Researcher: How does an antibody grip a patch where exposed hydrophobic side chains lie among charged ones, mostly on loops? That is the problem this viral glutaredoxin poses.

The target sequence is: MKIEIYGIPEELFKCPGCIAAVDFCKSYSFDYEFIPVLIKDESPIGFRYDIERIDECKTRANKDTRPRQYPQIFVDDKWIGGYQTFKEKYEAGEL

The starting Fv is: VH: QVQLVQSGAEVKKPGSSVKVSCKASGGSNAIIGISWVRQAPGQGLEYLGYIIPRIDDTRYNQKFKGRVTITADKSTSTAYMELSSLRSEDTAVYYCARSEYTPDYDSHFGYWGQGTMVTVSS VL: DVVMTQSPLSLPVTLGQPASISCRSSQSLLYKDGNYMLYWFQQRPGQSPRRLIYKASNRSSGVPDRFSGSGSGTDFTLKISRVEAEDVGVYYCMQYLRFPPTFGQGTKLEIK

In silico complex, binder last:
């Protein structure tokens, strides 16, 4: 099972769903990739959105607009949604 | 609509401190930064620093050598700028300005408060 | 700090005529994403600054289309195609690539 989590790193900004998704994957020893859409950098405010990754996420999810809510989770290249949806589908055996 | 309302004018003596408030109204899902900029009478604009209240991240222009402190109260949506060890050259209008960080658009310094006159005189 | 230099510092203009303001930075304002981190502000007499242009060439919401920005690298221009009486004020460029953000000296636009 290939899990990809587009999200906000906790060291930059608390994202409860992002933290929960990562913790869920760790608790089950799932292999997952965390894809940060907010990156620390040298800009005046110290971070930026990674627009290329956000547009990739939008395209893979077949959406018309850039997602503003995170995480955005993919399992075996299929868009699942946020953490709550991911958890429910796994527990129901639908992944 | 975003509005930034600042505290009223202040007259201060040299060596004292001033604390200016900036209350924001109007909500947003974006990450918000509040910056402080000053303008001495008849002069240009000078940047002091910012706060990102959600993560309590601050950064200051080194020119002020630790005399500036920026804080925020999230429960009241209010940012504060305190300038200590005041000098006559600190006489200026102090503005707060709001930046919103979204993947869709750039709103750096897109909203400004009305300004707060701080006069430092003996 | 990045030094921002505006010219002219004083700009008398006849109503209805074009105006052009130059801004030069001491280093390139090109960011990794291909944008130039250069901003223009208008300050009318007795008022707070108002953002006109972001990222060199994009008009802020509510800014009339007679205002336009252009430029690249270190050289940027704000143009007003037909000056109106309400355009009187001081115009500032600002860089937002390197901390601290820095402003040009300002250009005072007046009707002659």
């Amino acid at each position: 099972m290939k899990i990809e989590i587009y999200g906000i790193p906790e060291e930059l900004f608390k994202c409860p769903g992002c933290i929960a998704a990562v913790d869920f994957c760790k608790s089950y020893s799932f292999d997952y990739e965390f894809i940060p859409v907010l990156i620390k950098d040298e800009s005046p405010i110290g971070f930026r959105y990674d627009i290329e990754r956000i547009d990739e996420c939008k395209t893979r999810a077949n959406k018309d607009t850039r997602p503003r809510q995170y995480p955005q989770i993919f399992v075996d290249d299929k868009w699942i949604g946020g953490y709550q949806t991911f958890k429910e589908k796994y527990e129901a055996g639908e992944l | 609509q975003v509005q930034l309302v600042q505290s009223g004018a202040e007259v201060k003596k040299p060596g004292s401190s001033v604390k200016v408030s900036c209350k924001a109204s109007g909500g947003s899902n974006a990450i918000i930064g509040i910056s402080w900029v000053r303008q001495a009478p008849g002069q240009g604009l000078e940047y002091l620093g910012y706060i990102i209240p959600r993560i309590d991240d601050t950064r200051y222009n080194q020119k002020f050598k630790g005399r500036v402190t920026i804080t925020a109260d999230k429960s009241t949506s209010t940012a504060y700028m305190e300038l200590s060890s005041l000098r006559s050259e600190d006489t200026a209008v102090y503005y707060c300005a709001r930046s919103e960080y979204t993947p869709d658009y750039d709103s750096h310094f897109g909203y400004w408060g009305q300004g707060t006159m701080v006069t430092v005189s003996s | 700090d990045v030094v921002m230099t505006q010219s002219p510092l004083s700009l008398p203009v006849t109503l209805g005529q074009p105006a052009s303001i130059s801004c030069r930075s001491s280093q390139s304002l090109l960011y990794k994403d291909g944008n130039y981190m250069l901003y223009w502000f208008q300050q009318r007499p007795g008022q707070s600054p108002r953002r006109l242009i972001y990222k060199a060439s994009n008009r802020s919401s509510g800014v009339p289309d007679r205002f336009s920005g252009s430029g690249s690298g270190t050289d940027f221009t704000l143009k007003i195609s037909r000056v109106e009486a309400e355009d009187v004020g001081v115009y500032y460029c600002m860089q937002y690539l390197r901390f601290p953000p820095t402003f040009g000296q300002g250009t005072k636009l007046e009707i002659k």

Modeller: The structures and effects here are all computed, with nothing measured in a lab. Numbering is sequential along each chain, and binder residues carry VH or VL. Each trial is compared with the best design so far, the reference.

Researcher: True or false: VH Y101R, in CDR-H3, weakens predicted binding.

Modeller: True, it is predicted to weaken. The tyrosine rests against target I45 and F47, while the arginine variant has no reliable pose. A charge probably suits those hydrophobic neighbours poorly.

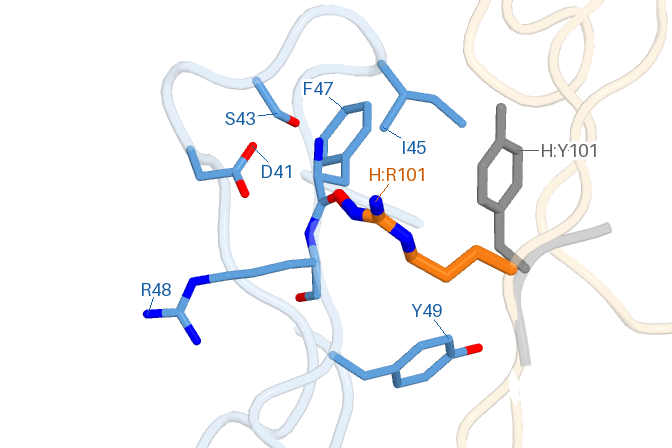
VH Y101R, with the old side chain gray, the new one orange, and target residues including I45 and F47 blue. The close-ups each come from a single predicted structure, whose polar contacts are dashed; only those that persist from model to model count as bonds in the text.

Researcher: If we make VL Y31Q, in CDR-L1, do we lose affinity?

Modeller: No, predicted affinity is about the same, and the reference stays. The tyrosine hydrogen-bonds to target D41 and lies against target R48. Glutamine only grazes them, so those contacts seem dispensable here.

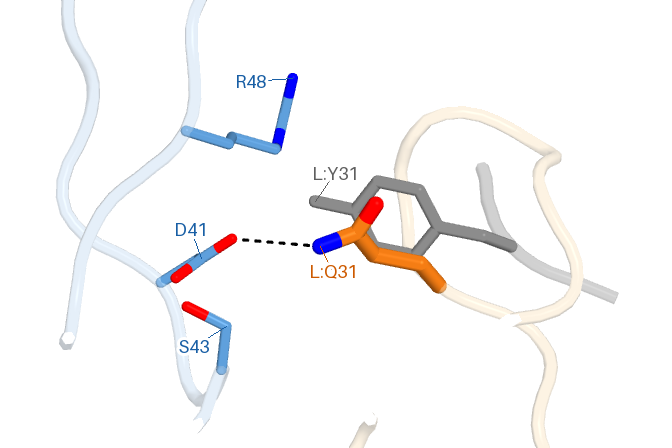
VL Y31Q beside target D41, S43 and R48.

Researcher: Is VH I55Y, in CDR-H2, bad news for binding?

Modeller: No, predicted binding rises sharply, and this becomes the reference. Isoleucine meets target F13, while tyrosine also reaches target K14, plausibly because a ring covers more surface. Elsewhere, VH D57 meets target F13, VL K32 forms a salt bridge with target D41, and VL Y31 shifts its packing from target R48 to D41.

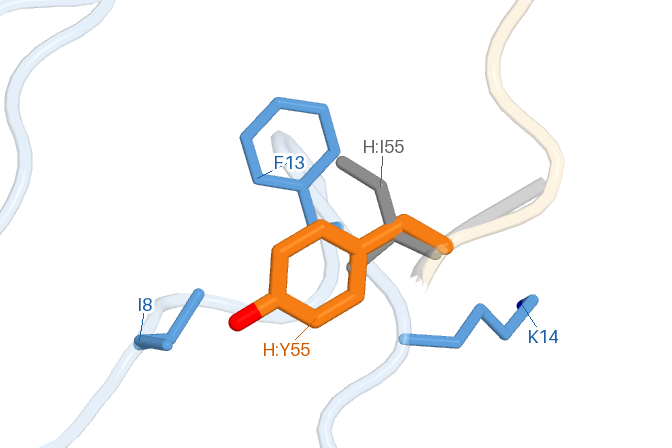
VH I55Y near target I8, F13 and K14, with the old binder laid onto the new pose.

Researcher: Is it true that VH N29D in CDR-H1, with VL K32F in CDR-L1, would leave binding unaffected?

Modeller: No, predicted binding rises, and both replacements are carried forward. Asparagine only brushes target R68, whereas aspartate forms a salt bridge with it. Phenylalanine gives up the lysine's bridge to target D41 but packs against target R48, removing a close pairing of positive charges. Either replacement could account for the gain.

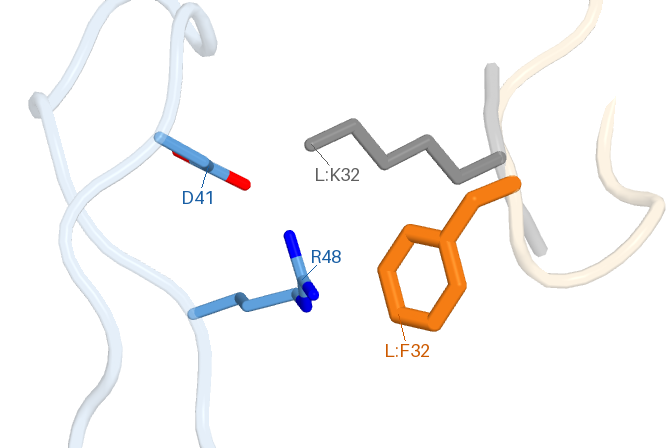
VL K32F beside target D41 and R48.

Researcher: True or false: VH P103F, in CDR-H3, makes a weaker binder.

Modeller: True, much weaker in the prediction. Proline nestles against target Y49, I54 and R66, with a backbone hydrogen bond to that arginine. Phenylalanine also reaches target I51 and R68, but the bond disappears, as does VH T102's contact with target R68. Its bulk may displace the loop.

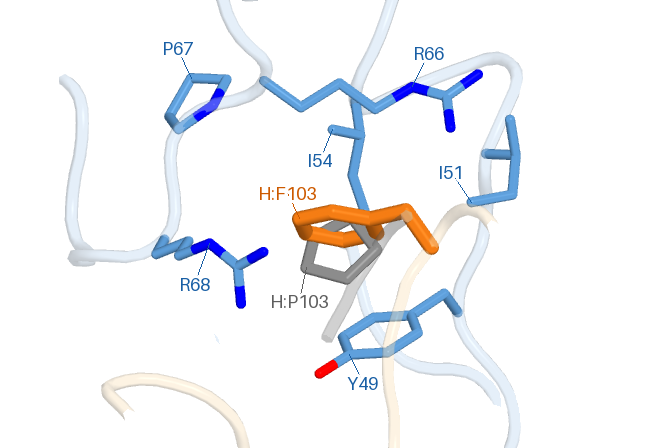
VH P103F among target Y49, I51, I54, R66 and R68.

Researcher: If we combine VH I31V, in CDR-H1, with VH P103Q, do we lose affinity?

Modeller: Yes, predicted affinity falls steeply. The shorter valine scarcely reaches target F47, where isoleucine packs. Glutamine keeps the backbone bond and adds hydrogen bonds to target P67 and Y70, but VH T102 and D104 lose target R68, and VH Y101 loses its backbone bond to target Y49. The blame cannot be divided between the replacements.

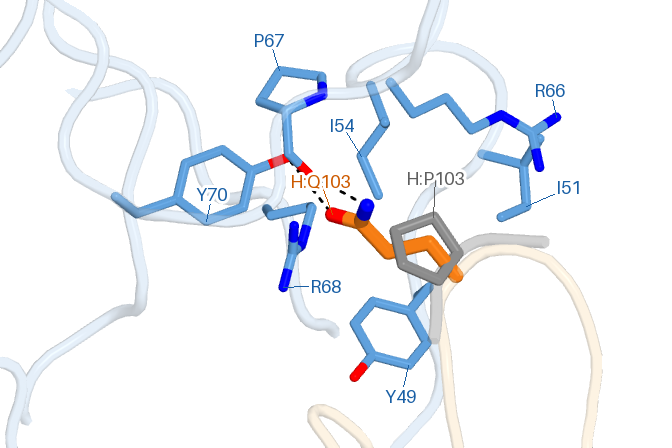
VH P103Q among target Y49, I54, R66, P67 and Y70.

Researcher: Does VH Y55E spell trouble for binding?

Modeller: Yes, predicted binding suffers badly. The ring that lies against target F13 is gone, and no dependable pose emerges. A carboxylate is probably a poor partner for that aromatic surface.

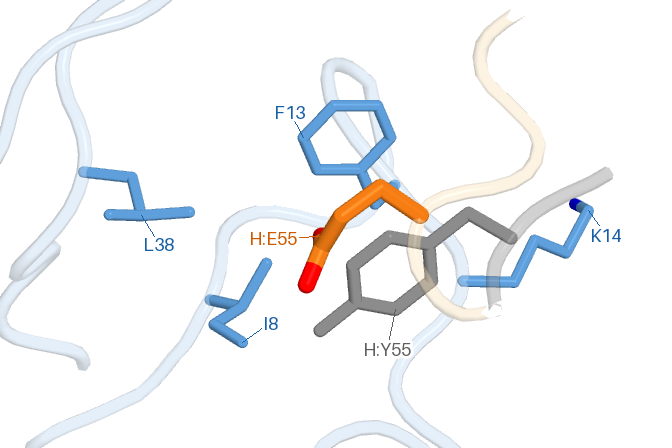
VH Y55E laid onto the reference pose, near target F13 and K14.

Researcher: Would VH D57K, in CDR-H2, leave binding unaffected?

Modeller: Yes, essentially unaffected in the prediction, so the reference stands. Both side chains lean on target F13, suggesting that the sign of the charge matters little here.

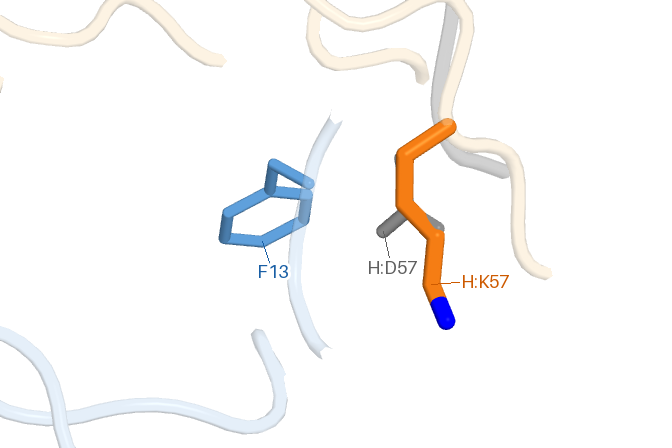
VH D57K beside target F13.

Researcher: True or false: VH I52L in CDR-H2, with VL L97S in CDR-L3, weakens binding.

Modeller: True, modelled binding is far weaker, with no trustworthy pose. In the reference, VH I52 touches target F13 and I45, while VL L97 only skims target E42, S43 and P44. Altered branching at VH 52 might spoil the fit, but the serine could also matter.

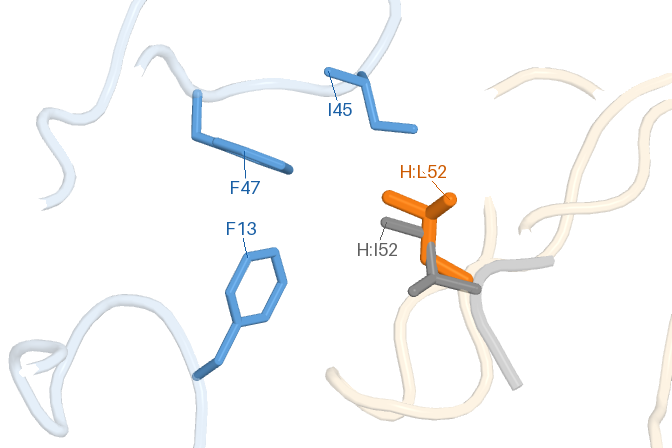
VH I52L laid onto the reference pose, near target F13, I45 and F47.

Researcher: If we make VH Y55F and VH D57K together, do we lose affinity?

Modeller: No, predicted affinity holds about level, and the reference is unchanged. Phenylalanine keeps the contact with target F13, while lysine leaves it and just brushes target I45. This suggests that the ring at VH 55 matters more than its hydroxyl.

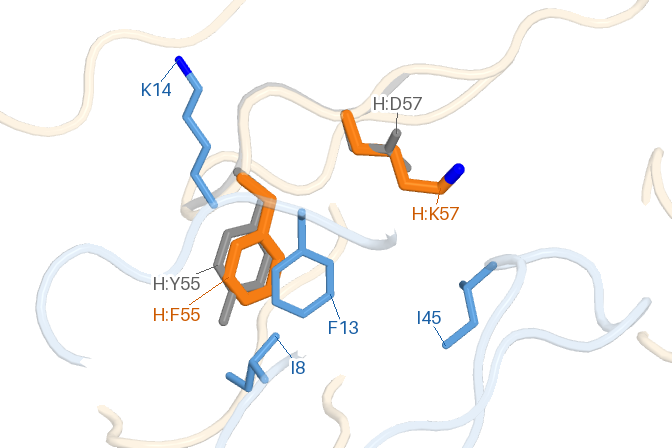
VH Y55F and VH D57K near target F13, K14 and I45.

Researcher: Is VH R59L in CDR-H2, with VH D104W in CDR-H3, bad news?

Modeller: Yes, computed binding suffers greatly, and the pose is uncertain. VH R59 hydrogen-bonds to the backbone of target P44, and VH D104 forms salt bridges with target R66 and R68. The new side chains cannot reproduce those interactions, though their separate costs are unknown.

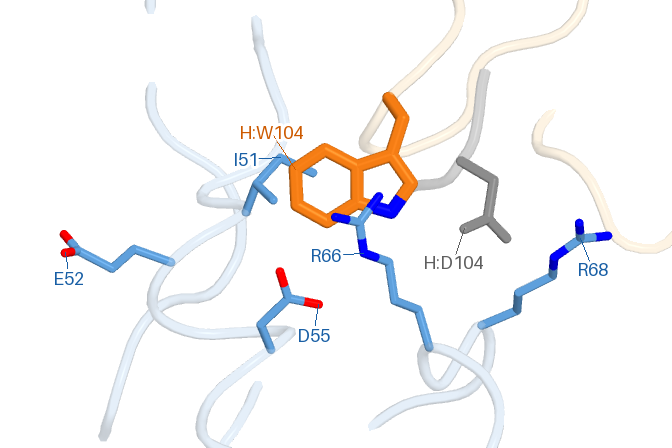
VH D104W laid onto the reference pose, near target R66 and R68.

Researcher: Is it true that VH P103I, with VL R98W in CDR-L3, would leave binding unchanged?

Modeller: No, predicted binding drops a long way. Isoleucine retains proline's packing partners but lacks the backbone bond to target R66. Tryptophan hardly meets target E42, against which the arginine rests. Target R68 also loses its bridge to VH D29 and its contact with VH T102. Both replacements may contribute.

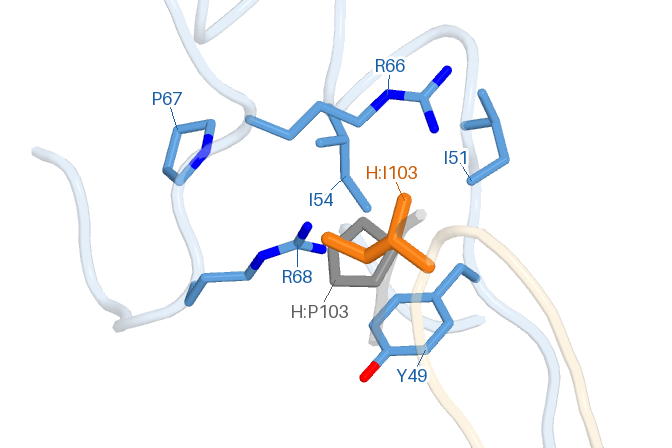
VH P103I among target Y49, I54, R66 and R68.

Researcher: True or false: VL R98E alone makes a weaker binder.

Modeller: True, it is predicted to be far weaker, and it cannot be placed with confidence. Swapping a positive side chain for a negative one beside target E42 probably introduces repulsion.

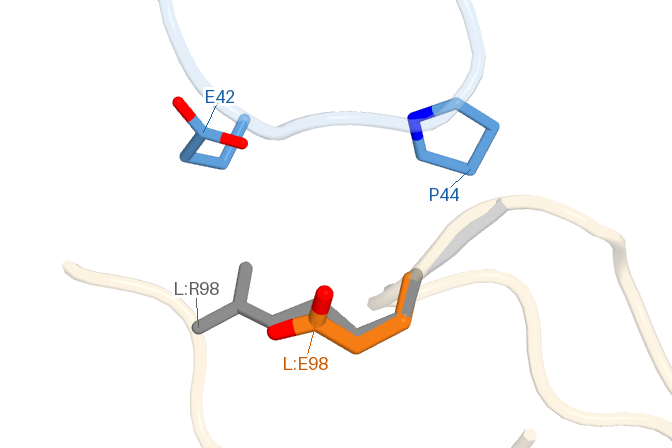
VL R98E laid onto the reference pose, near target E42 and P44.

Researcher: If we make VH G33A, in CDR-H1, do we lose affinity?

Modeller: No, we gain predicted affinity, and this becomes the reference. Glycine has no consistent target contact, while alanine lightly touches target I45. VL Y31 gains contact with target S43, and VL P101 loses target P44. These small shifts hardly explain the gain, though alanine may steady the loop.

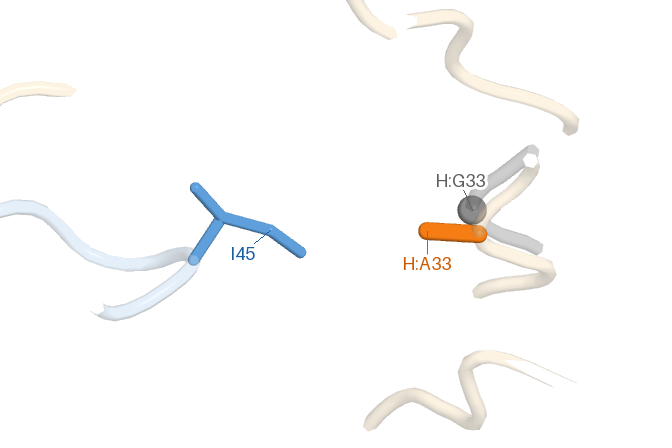
VH G33A beside target I45.

Researcher: Is VH P103G, with VL Y96L in CDR-L3, bad for binding?

Modeller: Yes, predicted binding suffers severely, and no convincing pose remains. Glycine removes the proline ring from target Y49 and I54 and may loosen the loop, while leucine removes an aromatic partner of target P44. Neither effect is isolated.

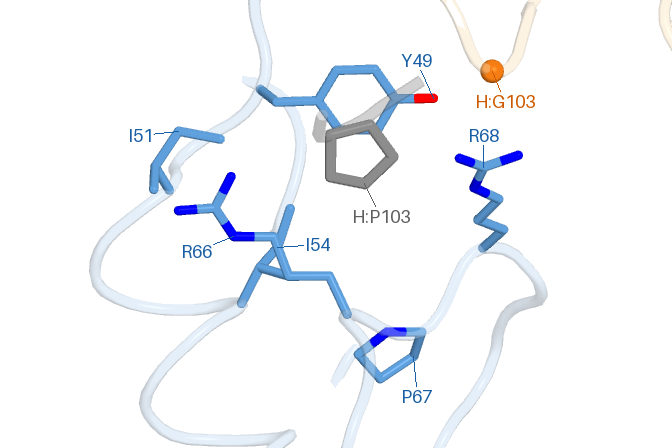
VH P103G laid onto the reference pose, near target Y49, I54 and R66.

Researcher: Would VH P103F leave binding unaffected on the current reference?

Modeller: No, modelled binding again drops sharply. Phenylalanine spreads onto target I51 and R68 but forfeits the backbone bond to target R66, and this time VH D104 loses its bridge to target R68. Extra packing apparently cannot make up for disturbed polar contacts.

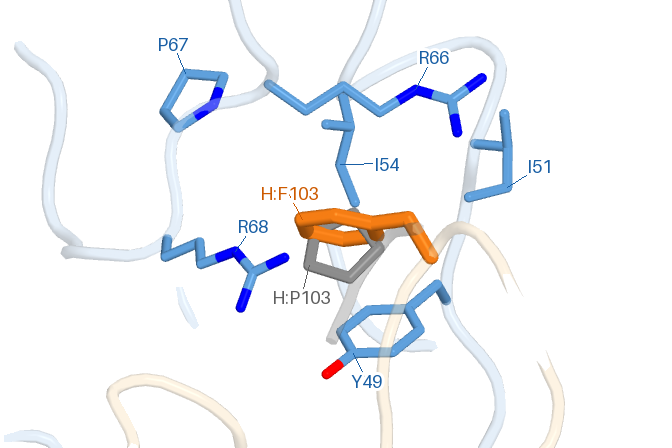
VH P103F among target Y49, I51, I54, R66 and R68.

Researcher: True or false: VH D57L weakens binding.

Modeller: True, predicted binding is weaker. Leucine still meets target F13, and VH Y50 gains a hydrogen bond to the backbone of target P44, so the contacts don't explain it. Since aspartate and lysine both serve, this position may prefer a polar side chain.

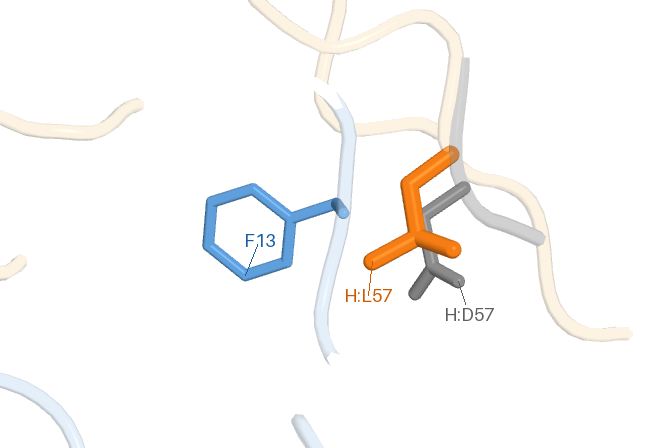
VH D57L beside target F13.

Researcher: If we make VH I31F and VH Y55M, do we lose affinity?

Modeller: Yes, expected affinity falls heavily. VH 31 trades target F47 for Y49, and methionine keeps target F13 but loses K14. VH I52 also parts from target F13, and VH Y101 from target F47. Either replacement could be unsettling this hydrophobic cluster.

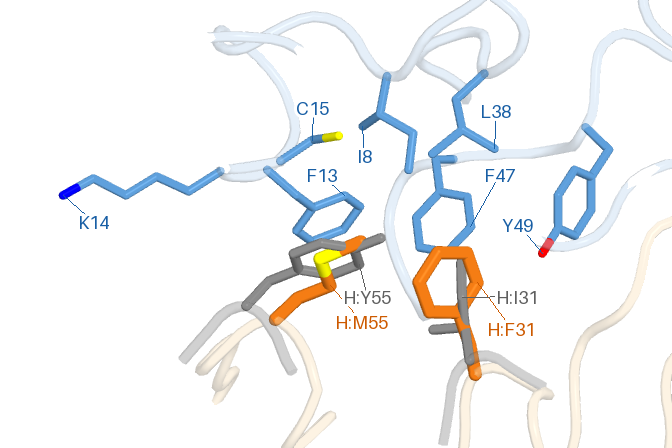
VH I31F and VH Y55M near target F13, K14, F47 and Y49.

Researcher: Which design ranks highest overall?

Modeller: The one carrying VH N29D, VH G33A, VH I55Y and VL K32F. It is predicted to bind far better than the start, with a confidently modelled interface.

Its sequence is: VH: QVQLVQSGAEVKKPGSSVKVSCKASGGSDAIIAISWVRQAPGQGLEYLGYIIPRYDDTRYNQKFKGRVTITADKSTSTAYMELSSLRSEDTAVYYCARSEYTPDYDSHFGYWGQGTMVTVSS VL: DVVMTQSPLSLPVTLGQPASISCRSSQSLLYFDGNYMLYWFQQRPGQSPRRLIYKASNRSSGVPDRFSGSGSGTDFTLKISRVEAEDVGVYYCMQYLRFPPTFGQGTKLEIK

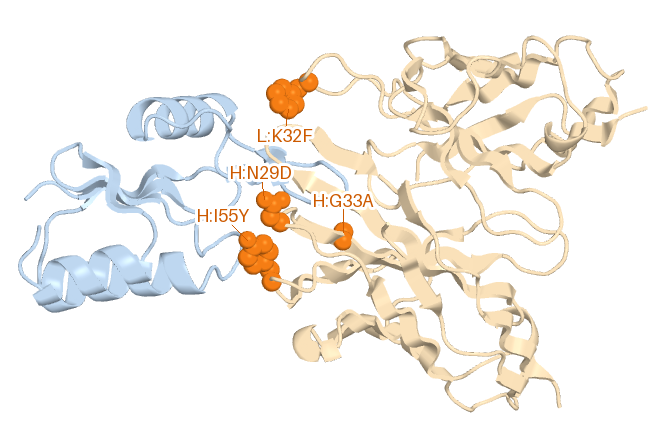
The final complex, with the target pale blue, the binder pale orange, and side chains that differ from the start as orange spheres.

Researcher: So what does this target want from a binder?

Modeller: The predictions favor close hydrophobic packing over target F13, I45 and F47, supplied by an aromatic ring at VH 55, tyrosine at VH 101 and isoleucines at VH 31 and 52, with alanine at VH 33 alongside. They favor proline at VH 103, which combines packing on target Y49 and I54 with a backbone bond to target R66.

Around that core, the favored design places aspartates at VH 29 and 104 near target R68, phenylalanine at VL 32 against target R48, and arginine at VL 98 beside target E42. VL Y96, VL F99 and VH R59 hold target P44. Several of these preferences, including the isoleucines, rest only on paired replacements or modelled contacts.

The predictions argue against arginine at VH 101, an acid at VH 55 or VL 98, leucine at VH 57, and bulk at VH 103, even when it touches more of the target.